Q: Which two proteins are involved? The target is a STAS domain-containing protein from Heliobacteriaceae, with this sequence, which may be one domain of it: MRFEKEGDRLILLIDTDLTANRVKEIVDEAKRRVAQQGEYDKLVIDLTRVQYIDSTGISFIIGLYKSTCGNGKNFRLTGLNEDLLGLFRLMKLDKIFDMSAAG
The starting binder is an 89-residue minibinder: DVNWRLTVTEPADPKDEDLITVRLKNKLTGEVVQTTMTYKHFMKFITKLLRRFVKWAFDQPEPSLEATIKQVNADGEELKAFLEKEANQ

Backbone model:
Amino acid sequence: MRFEKEGDRLILLIDTDLTANRVKEIVDEAKRRVAQQGEYDKLVIDLTRVQYIDSTGISFIIGLYKSTCGNGKNFRLTGLNEDLLGLFRLMKLDKIFDMSAAG
Amino acid sequence: DVNWRLTVTEPADPKDEDLITVRLKNKLTGEVVQTTMTYKHFMKFITKLLRRFVKWAFDQPEPSLEATIKQVNADGEELKAFLEKEANQ
């Protein structure tokens, strides 16, 4: 997991699949960085390197969404492959999240 | 920790009437439930379960990893019951 700042955007780069074990490793640091007030206006989660997300990964993303939107900041997902797009559409998360495909 | 492991054996482009094998393992006890059903029947159930999980997650003021794991394990028990019912038919 890596953070990059680009102007007023905070970019969270996820480096591998979001499963229970990986979420356990990163959730505390991710929550701390996302909660930093005044440091950014938009969170972008880059999923380009992610092939698989389980329910704990979904809950992790939802948690970050609620934190950013609760602080009046914008939220976007990028880099979703076709399988992830299908999964998010199945769960109707495409109706809630601003998201785009890999490419 | 998440107690369940789900494995689905399916063709690369499954159609509604294709038979798939669904295998659920309890990682703590070693118990396995395995059954065969149509892709449509499984997808109807799993879609409902996943959407209910998403609603649960949005309803939490502060979804913690601990609360999430507990909910995932409860959903696993429901999936086990579904598979046991299908195996008896």
Where on the target does it sit?

A: Mostly on helices, from A20 to K31, S55 to K66 and R89 to I96. The surface mixes greasy residues (V23, I58, I62, L90, M91, L93) with small polar ones (S55, T56, S59) and lysines (K24, K31, K66, K92). Structures and effects alike are computed, from modelled interfaces, and nothing here is measured by experiment.

Q: Which binder residues make the contacts?

A: Mainly helix 1. T47 and R51 meet the target's L90, V54 meets M91 and L93, F53 lies against S55, I58 and S59, and A57 and F58 cover I62. In the loop that follows, the backbone of Q60 hydrogen-bonds K66 and P63 touches G63. On helix 2, L65 rests on K24, and T68 contacts T56 and S59.

Q: The first design changes strand 3 of the binder, with the edit Q34E. What does it do?

A: It is predicted to leave binding about the same, so the starting binder remains the current lead. Neither Q34 nor E34 has a steady contact with the target, so the added negative charge probably has little to act on.

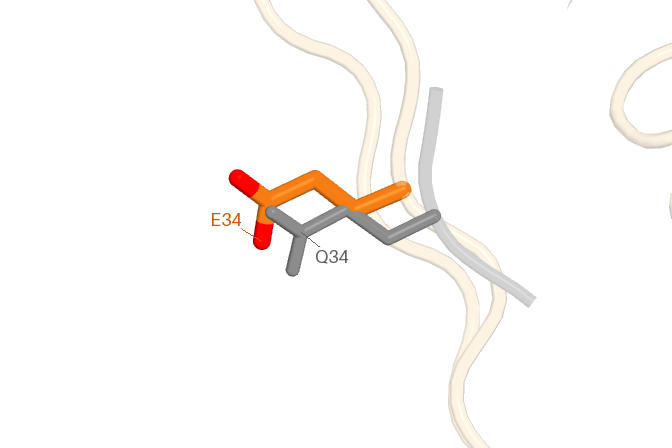
Close-up of Q34E, with the old side chain in gray and the new one in orange; no target residue is close enough to be drawn. In every panel, a dashed line is a polar contact in that particular model; a bond that most other predictions lack is treated as absent in the text.

Q: The next design makes three edits in helix 1: T47M, F53T and A57Q. How does it fare?

A: It comes out far behind in the prediction, and the current lead stays. In the lead, T47 packs against the target's L90, F53 against S55, I58 and S59, and A57 against I62. The edited binder has no reliably modelled position, so its new contacts can't be read. Replacing F53's aromatic ring with a small polar side chain may contribute, but the three edits are not separated.

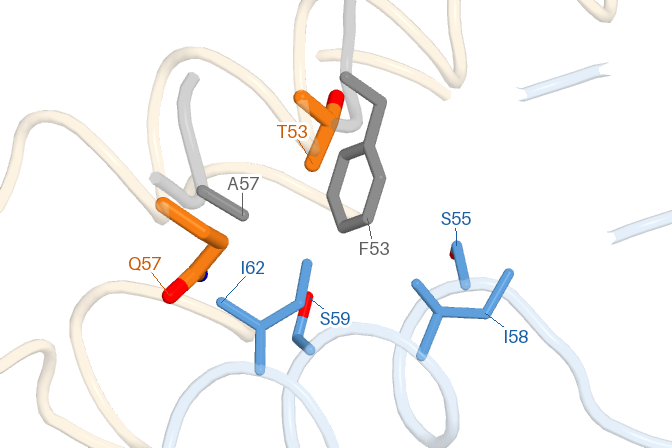
Close-up of F53T and A57Q, with the target's S55, I58, S59 and I62.

Q: What about A67K, on helix 2?

A: No real change is predicted, and the lead is kept. A67 has no steady contact with the target, and the longer, charged K67 finds none either. The position seems to tolerate both side chains.

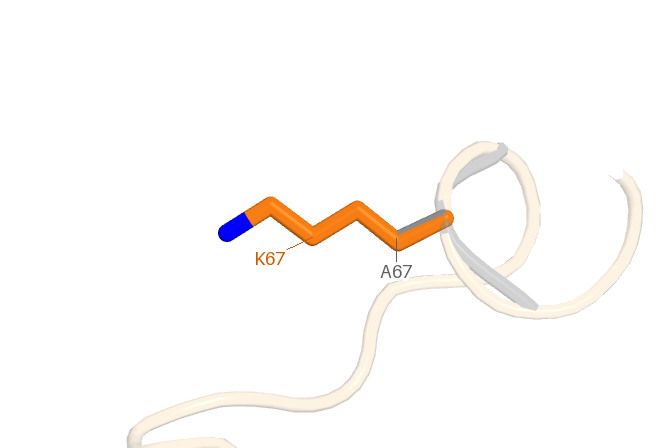
Close-up of A67K; no target residue is close enough to be drawn.

Q: Now W4Y on strand 1, Q34E on strand 3 and F42Y on helix 1, all together?

A: This design is predicted to improve binding, and it becomes the current lead, carrying Y4, E34 and Y42 forward. None of the three positions steadily touches the target before or after, so the contacts don't explain the gain. Q34E alone made about no difference, which points to W4Y, F42Y or the combination, without saying which.

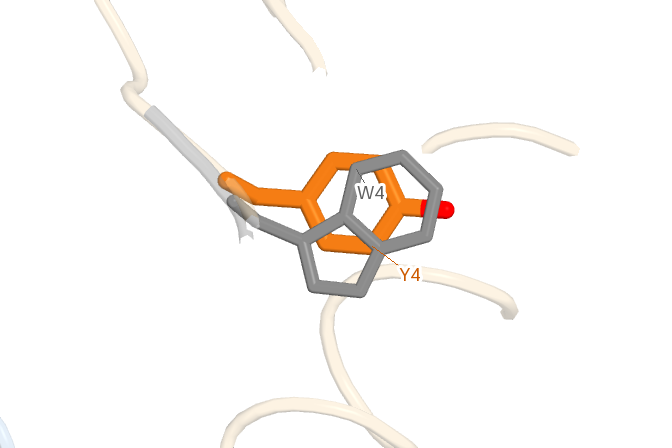
Close-up of W4Y; no target residue is close enough to be drawn.

Q: Onto that lead go R51A in helix 1, Q60E in the loop and L65H in helix 2. What follows?

A: Predicted binding is far worse, so the lead stands. R51 hydrogen-bonds the backbone of the target's L90 and packs on M91 and K92, while A51 has no steady contact. E60 keeps the backbone hydrogen bond to K66, and H65 touches V23 as well as K24. Elsewhere, T47 loses L90, V54 loses L93, and the salt bridge from E62 to K31 disappears. Losing the long, polar reach of R51 is a likely part of the damage, though the edits came together.

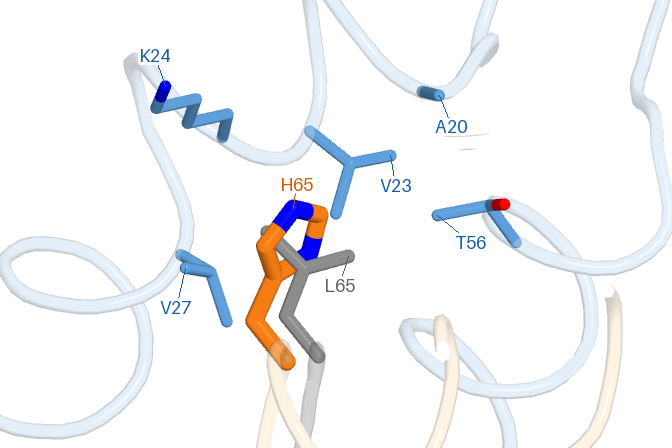
Close-up of L65H, with the target's A20, V23, K24, V27 and T56.

Q: And M43I and V54A in helix 1, with L65I in helix 2?

A: It comes out behind in the prediction, and the lead is unchanged. I43 still packs on the target's L90, as M43 does, and I65 adds V23 to the K24 contact. V54, however, packs on M91 and L93, where A54 makes only loose contact. The smaller side chain probably fills that greasy patch less well, but the design doesn't isolate it. New contacts from L50 to L90 and M91 don't make up the difference.

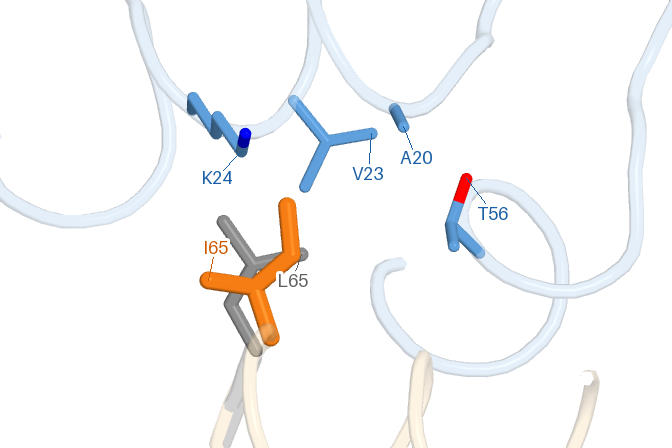
Close-up of L65I, with the target's A20, V23, K24 and T56.

Q: D59E, at the end of helix 1?

A: Binding is predicted to be about the same, and the lead holds. D59 grazes the target's K66, and E59 does likewise. Both are negatively charged, so the swap keeps the same character beside that lysine.

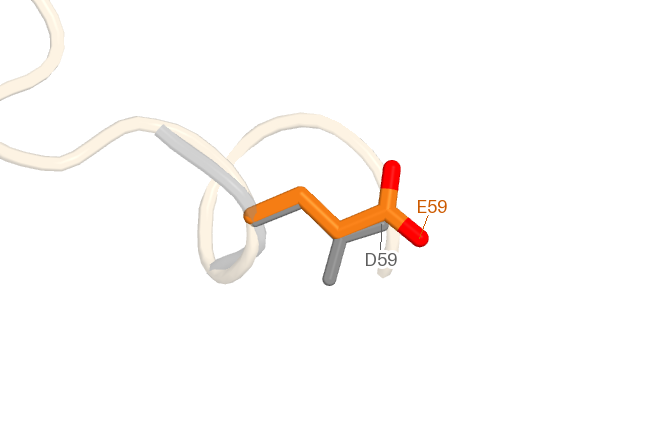
Close-up of D59E; no target residue is close enough to be drawn.

Q: What if T47N, D59K and P61G are made together?

A: The prediction puts this design far behind, and the lead remains. N47 still packs on the target's L90, and G61 even gains a backbone hydrogen bond to K66. K59 sits loosely by K66, so two positive charges now lie near each other, which may hurt. The listed contacts don't account for so large a drop, and the edits can't be told apart.

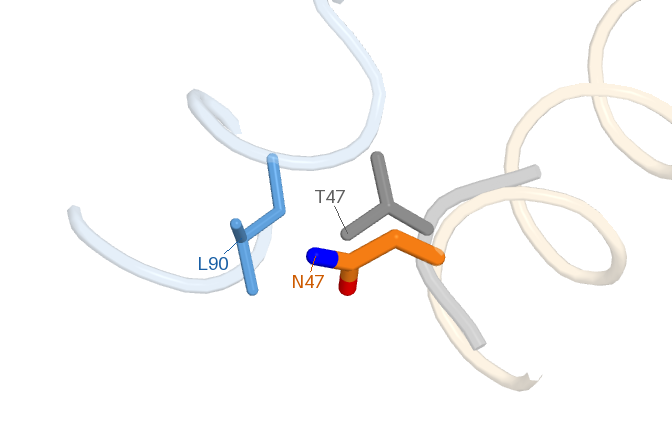
Close-up of T47N, with the target's L90.

Q: Next come L50F, V54T and A57K, all in helix 1. What is their effect?

A: They are predicted to impair binding severely, leaving the lead in place. Before the edits, L50 lightly touches S55, L87, L90 and M91 of the target, V54 packs on M91 and L93, and A57 packs on I62. Afterwards the binder's placement is too uncertain to read contacts from. A long, charged K57 facing greasy I62 looks unfavorable, but its share of the loss is unknown.

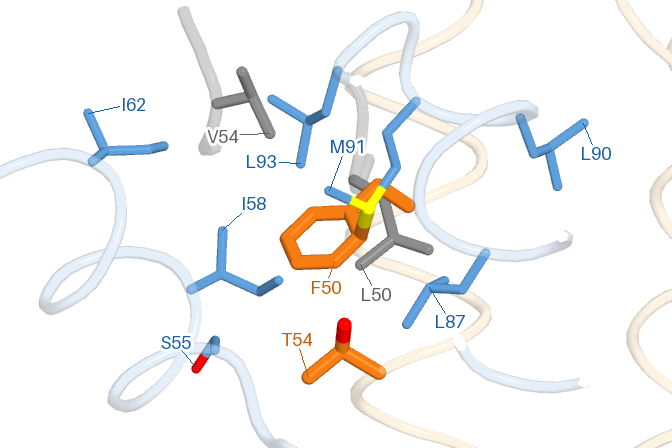
Close-up of L50F and V54T, with the target's S55, I58, I62, L87, L90, M91 and L93.

Q: P63F, in the loop between the helices?

A: This single edit comes out ahead in the prediction, and F63 joins the current lead. P63 rests only on the target's G63. F63 packs on V23, V27, K31, S59 and F60, and its backbone hydrogen-bonds K31. Salt bridges from D1 to K24 and from E62 to K31 are lost, as is F53's contact with I58. The larger, aromatic side chain probably repays those losses by covering more greasy surface.

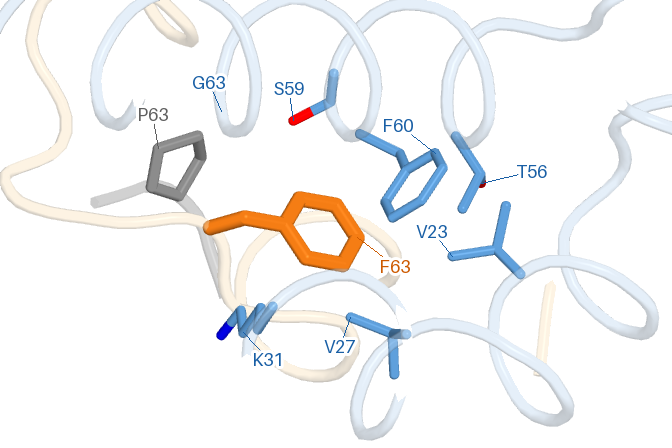
Close-up of P63F, with the target's V23, V27, K31, T56, S59, F60 and G63.

Q: With F63 in place, what does D59M do?

A: About nothing, by the prediction, so the lead stays as it is. M59 brushes the target's K66 just as D59 does. Losing the negative charge costs little here, which suggests that its attraction to K66 is weak.

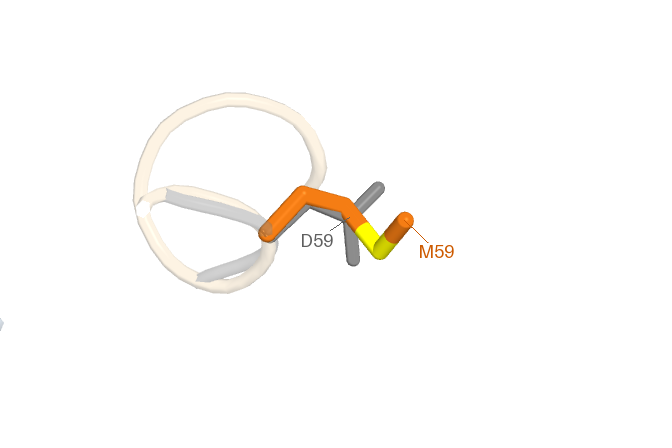
Close-up of D59M; no target residue is close enough to be drawn.

Q: And T68Q, on helix 2?

A: Predicted binding gets worse, and T68 is retained. T68 packs on the target's T56 and S59 and hydrogen-bonds S59. Q68 hydrogen-bonds T56, S59 and the backbone of S55, yet F53 and A57 both lose their packing on S59. The longer side chain may disturb its neighbors, so extra hydrogen bonds are no guarantee of a gain.

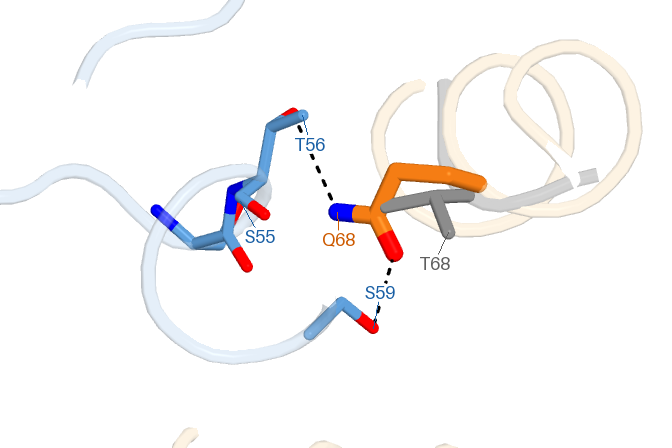
Close-up of T68Q, with the target's S55, T56 and S59.

Q: How about R51P, Q60N and L65S together?

A: This one falls far behind in the prediction, and the lead is kept. It replaces R51, which holds L90, M91 and K92 of the target, Q60, whose backbone bonds to K66, and L65, which rests on K24. No dependable position is modelled for the result. Proline fits poorly within a helix, so P51 is a plausible culprit, though not an isolated one.

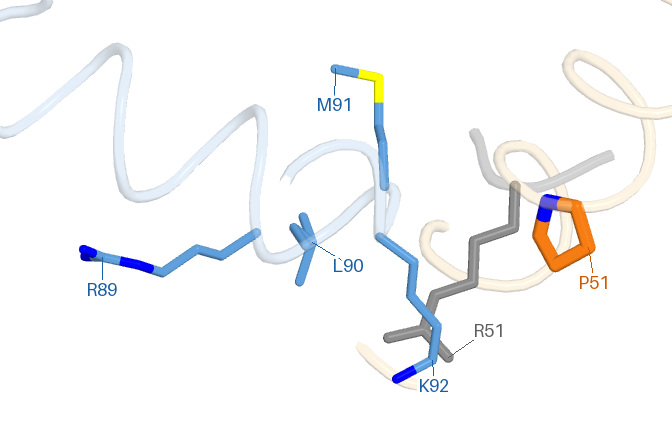
Close-up of R51P, laid onto the earlier design's pose, with the target's R89, L90, M91 and K92.

Q: P61L, in the loop?

A: It is predicted to be about level with the lead, which doesn't change. P61 and L61 both touch the target's K66 only lightly, so the larger side chain seems to gain no useful surface.

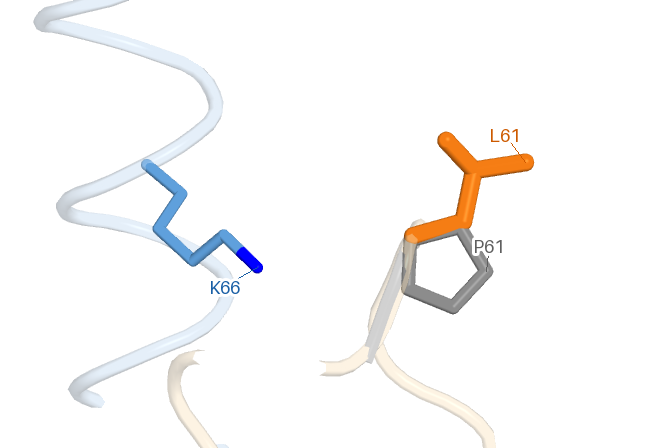
Close-up of P61L, with the target's K66.

Q: T47Y, on helix 1?

A: Binding is predicted to weaken, and T47 stays in the lead. Y47 still packs on the target's L90, and L50 now does too, but R51 loses its hydrogen bond to the L90 backbone. The bulky ring may crowd R51.

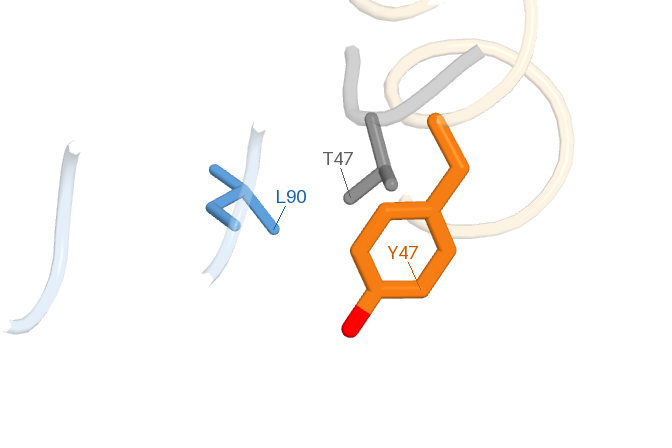
Close-up of T47Y, with the target's L90.

Q: And F63L, in the loop?

A: It ranks about equal in the prediction, so F63 is kept. L63 retains the backbone hydrogen bond to the target's K31 and packs on S59 and I62, giving up V23, V27 and F60. A57 trades its packing on S59 for a backbone hydrogen bond to K66. A sizable greasy side chain seems to be enough here, aromatic or not.

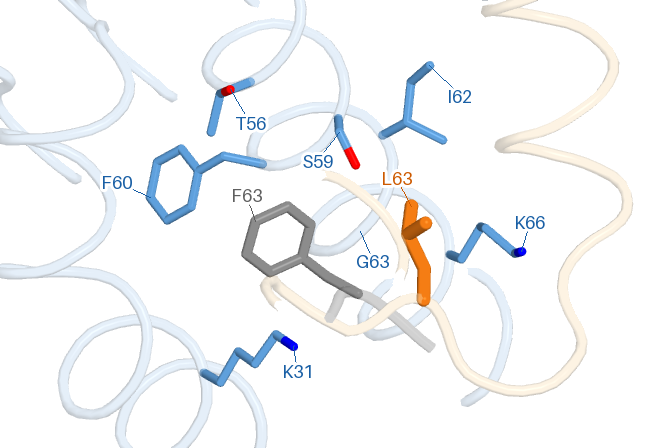
Close-up of F63L, with the target's K31, T56, S59, F60, I62, G63 and K66.

Q: Which design is best overall?

A: The one carrying W4Y, Q34E, F42Y and P63F, predicted to be far better than the start. Its sequence is: DVNYRLTVTEPADPKDEDLITVRLKNKLTGEVVETTMTYKHYMKFITKLLRRFVKWAFDQPEFSLEATIKQVNADGEELKAFLEKEANQ

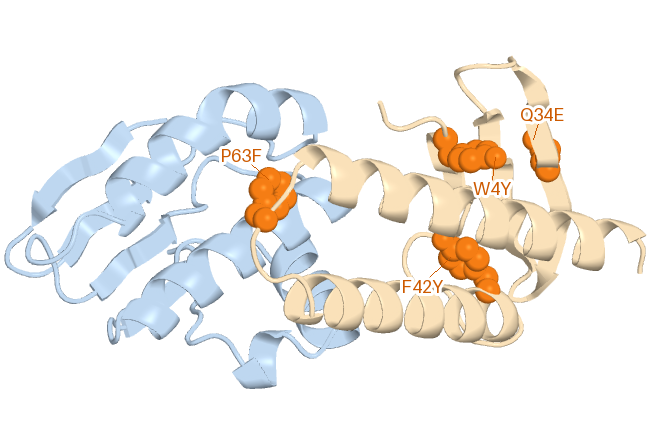
The whole final complex, with the target in pale blue, the binder in pale orange and the side chains that differ from the start as orange spheres.

Q: So what does this target want from a binder?

A: The predictions favor a helix with a greasy face: F53 near S55 and S59, V54 on M91 and L93, and F58 reaching I62, L93, I96 and F97. They also favor small side chains at two places on it, T47 beside L90 and A57 against I62. Y47 is worse by itself, while the evidence at F53, V54 and A57 comes only from combined edits. R51 suits the L90 backbone despite lying near the like-charged K92, and both designs that replace it fall far behind, again alongside other edits.

In the loop, position 63 favors a large greasy side chain, F or L, over P. On helix 2, T68 does better than the longer Q68 beside T56 and S59. L65 rests on K24, but its replacements were never tested alone.

Things to avoid, as far as the predictions go, are bulk at 47, extra length at 68, and, more tentatively, polar or shrunken side chains on the greasy face, proline at 51 and a positive charge at 59 near K66. Positions with little or no contact, such as 34, 61 and 67, tolerate the single edits tried. Even so, the gain from W4Y, Q34E and F42Y together shows that residues away from the interface can matter in the prediction for reasons the contacts don't reveal.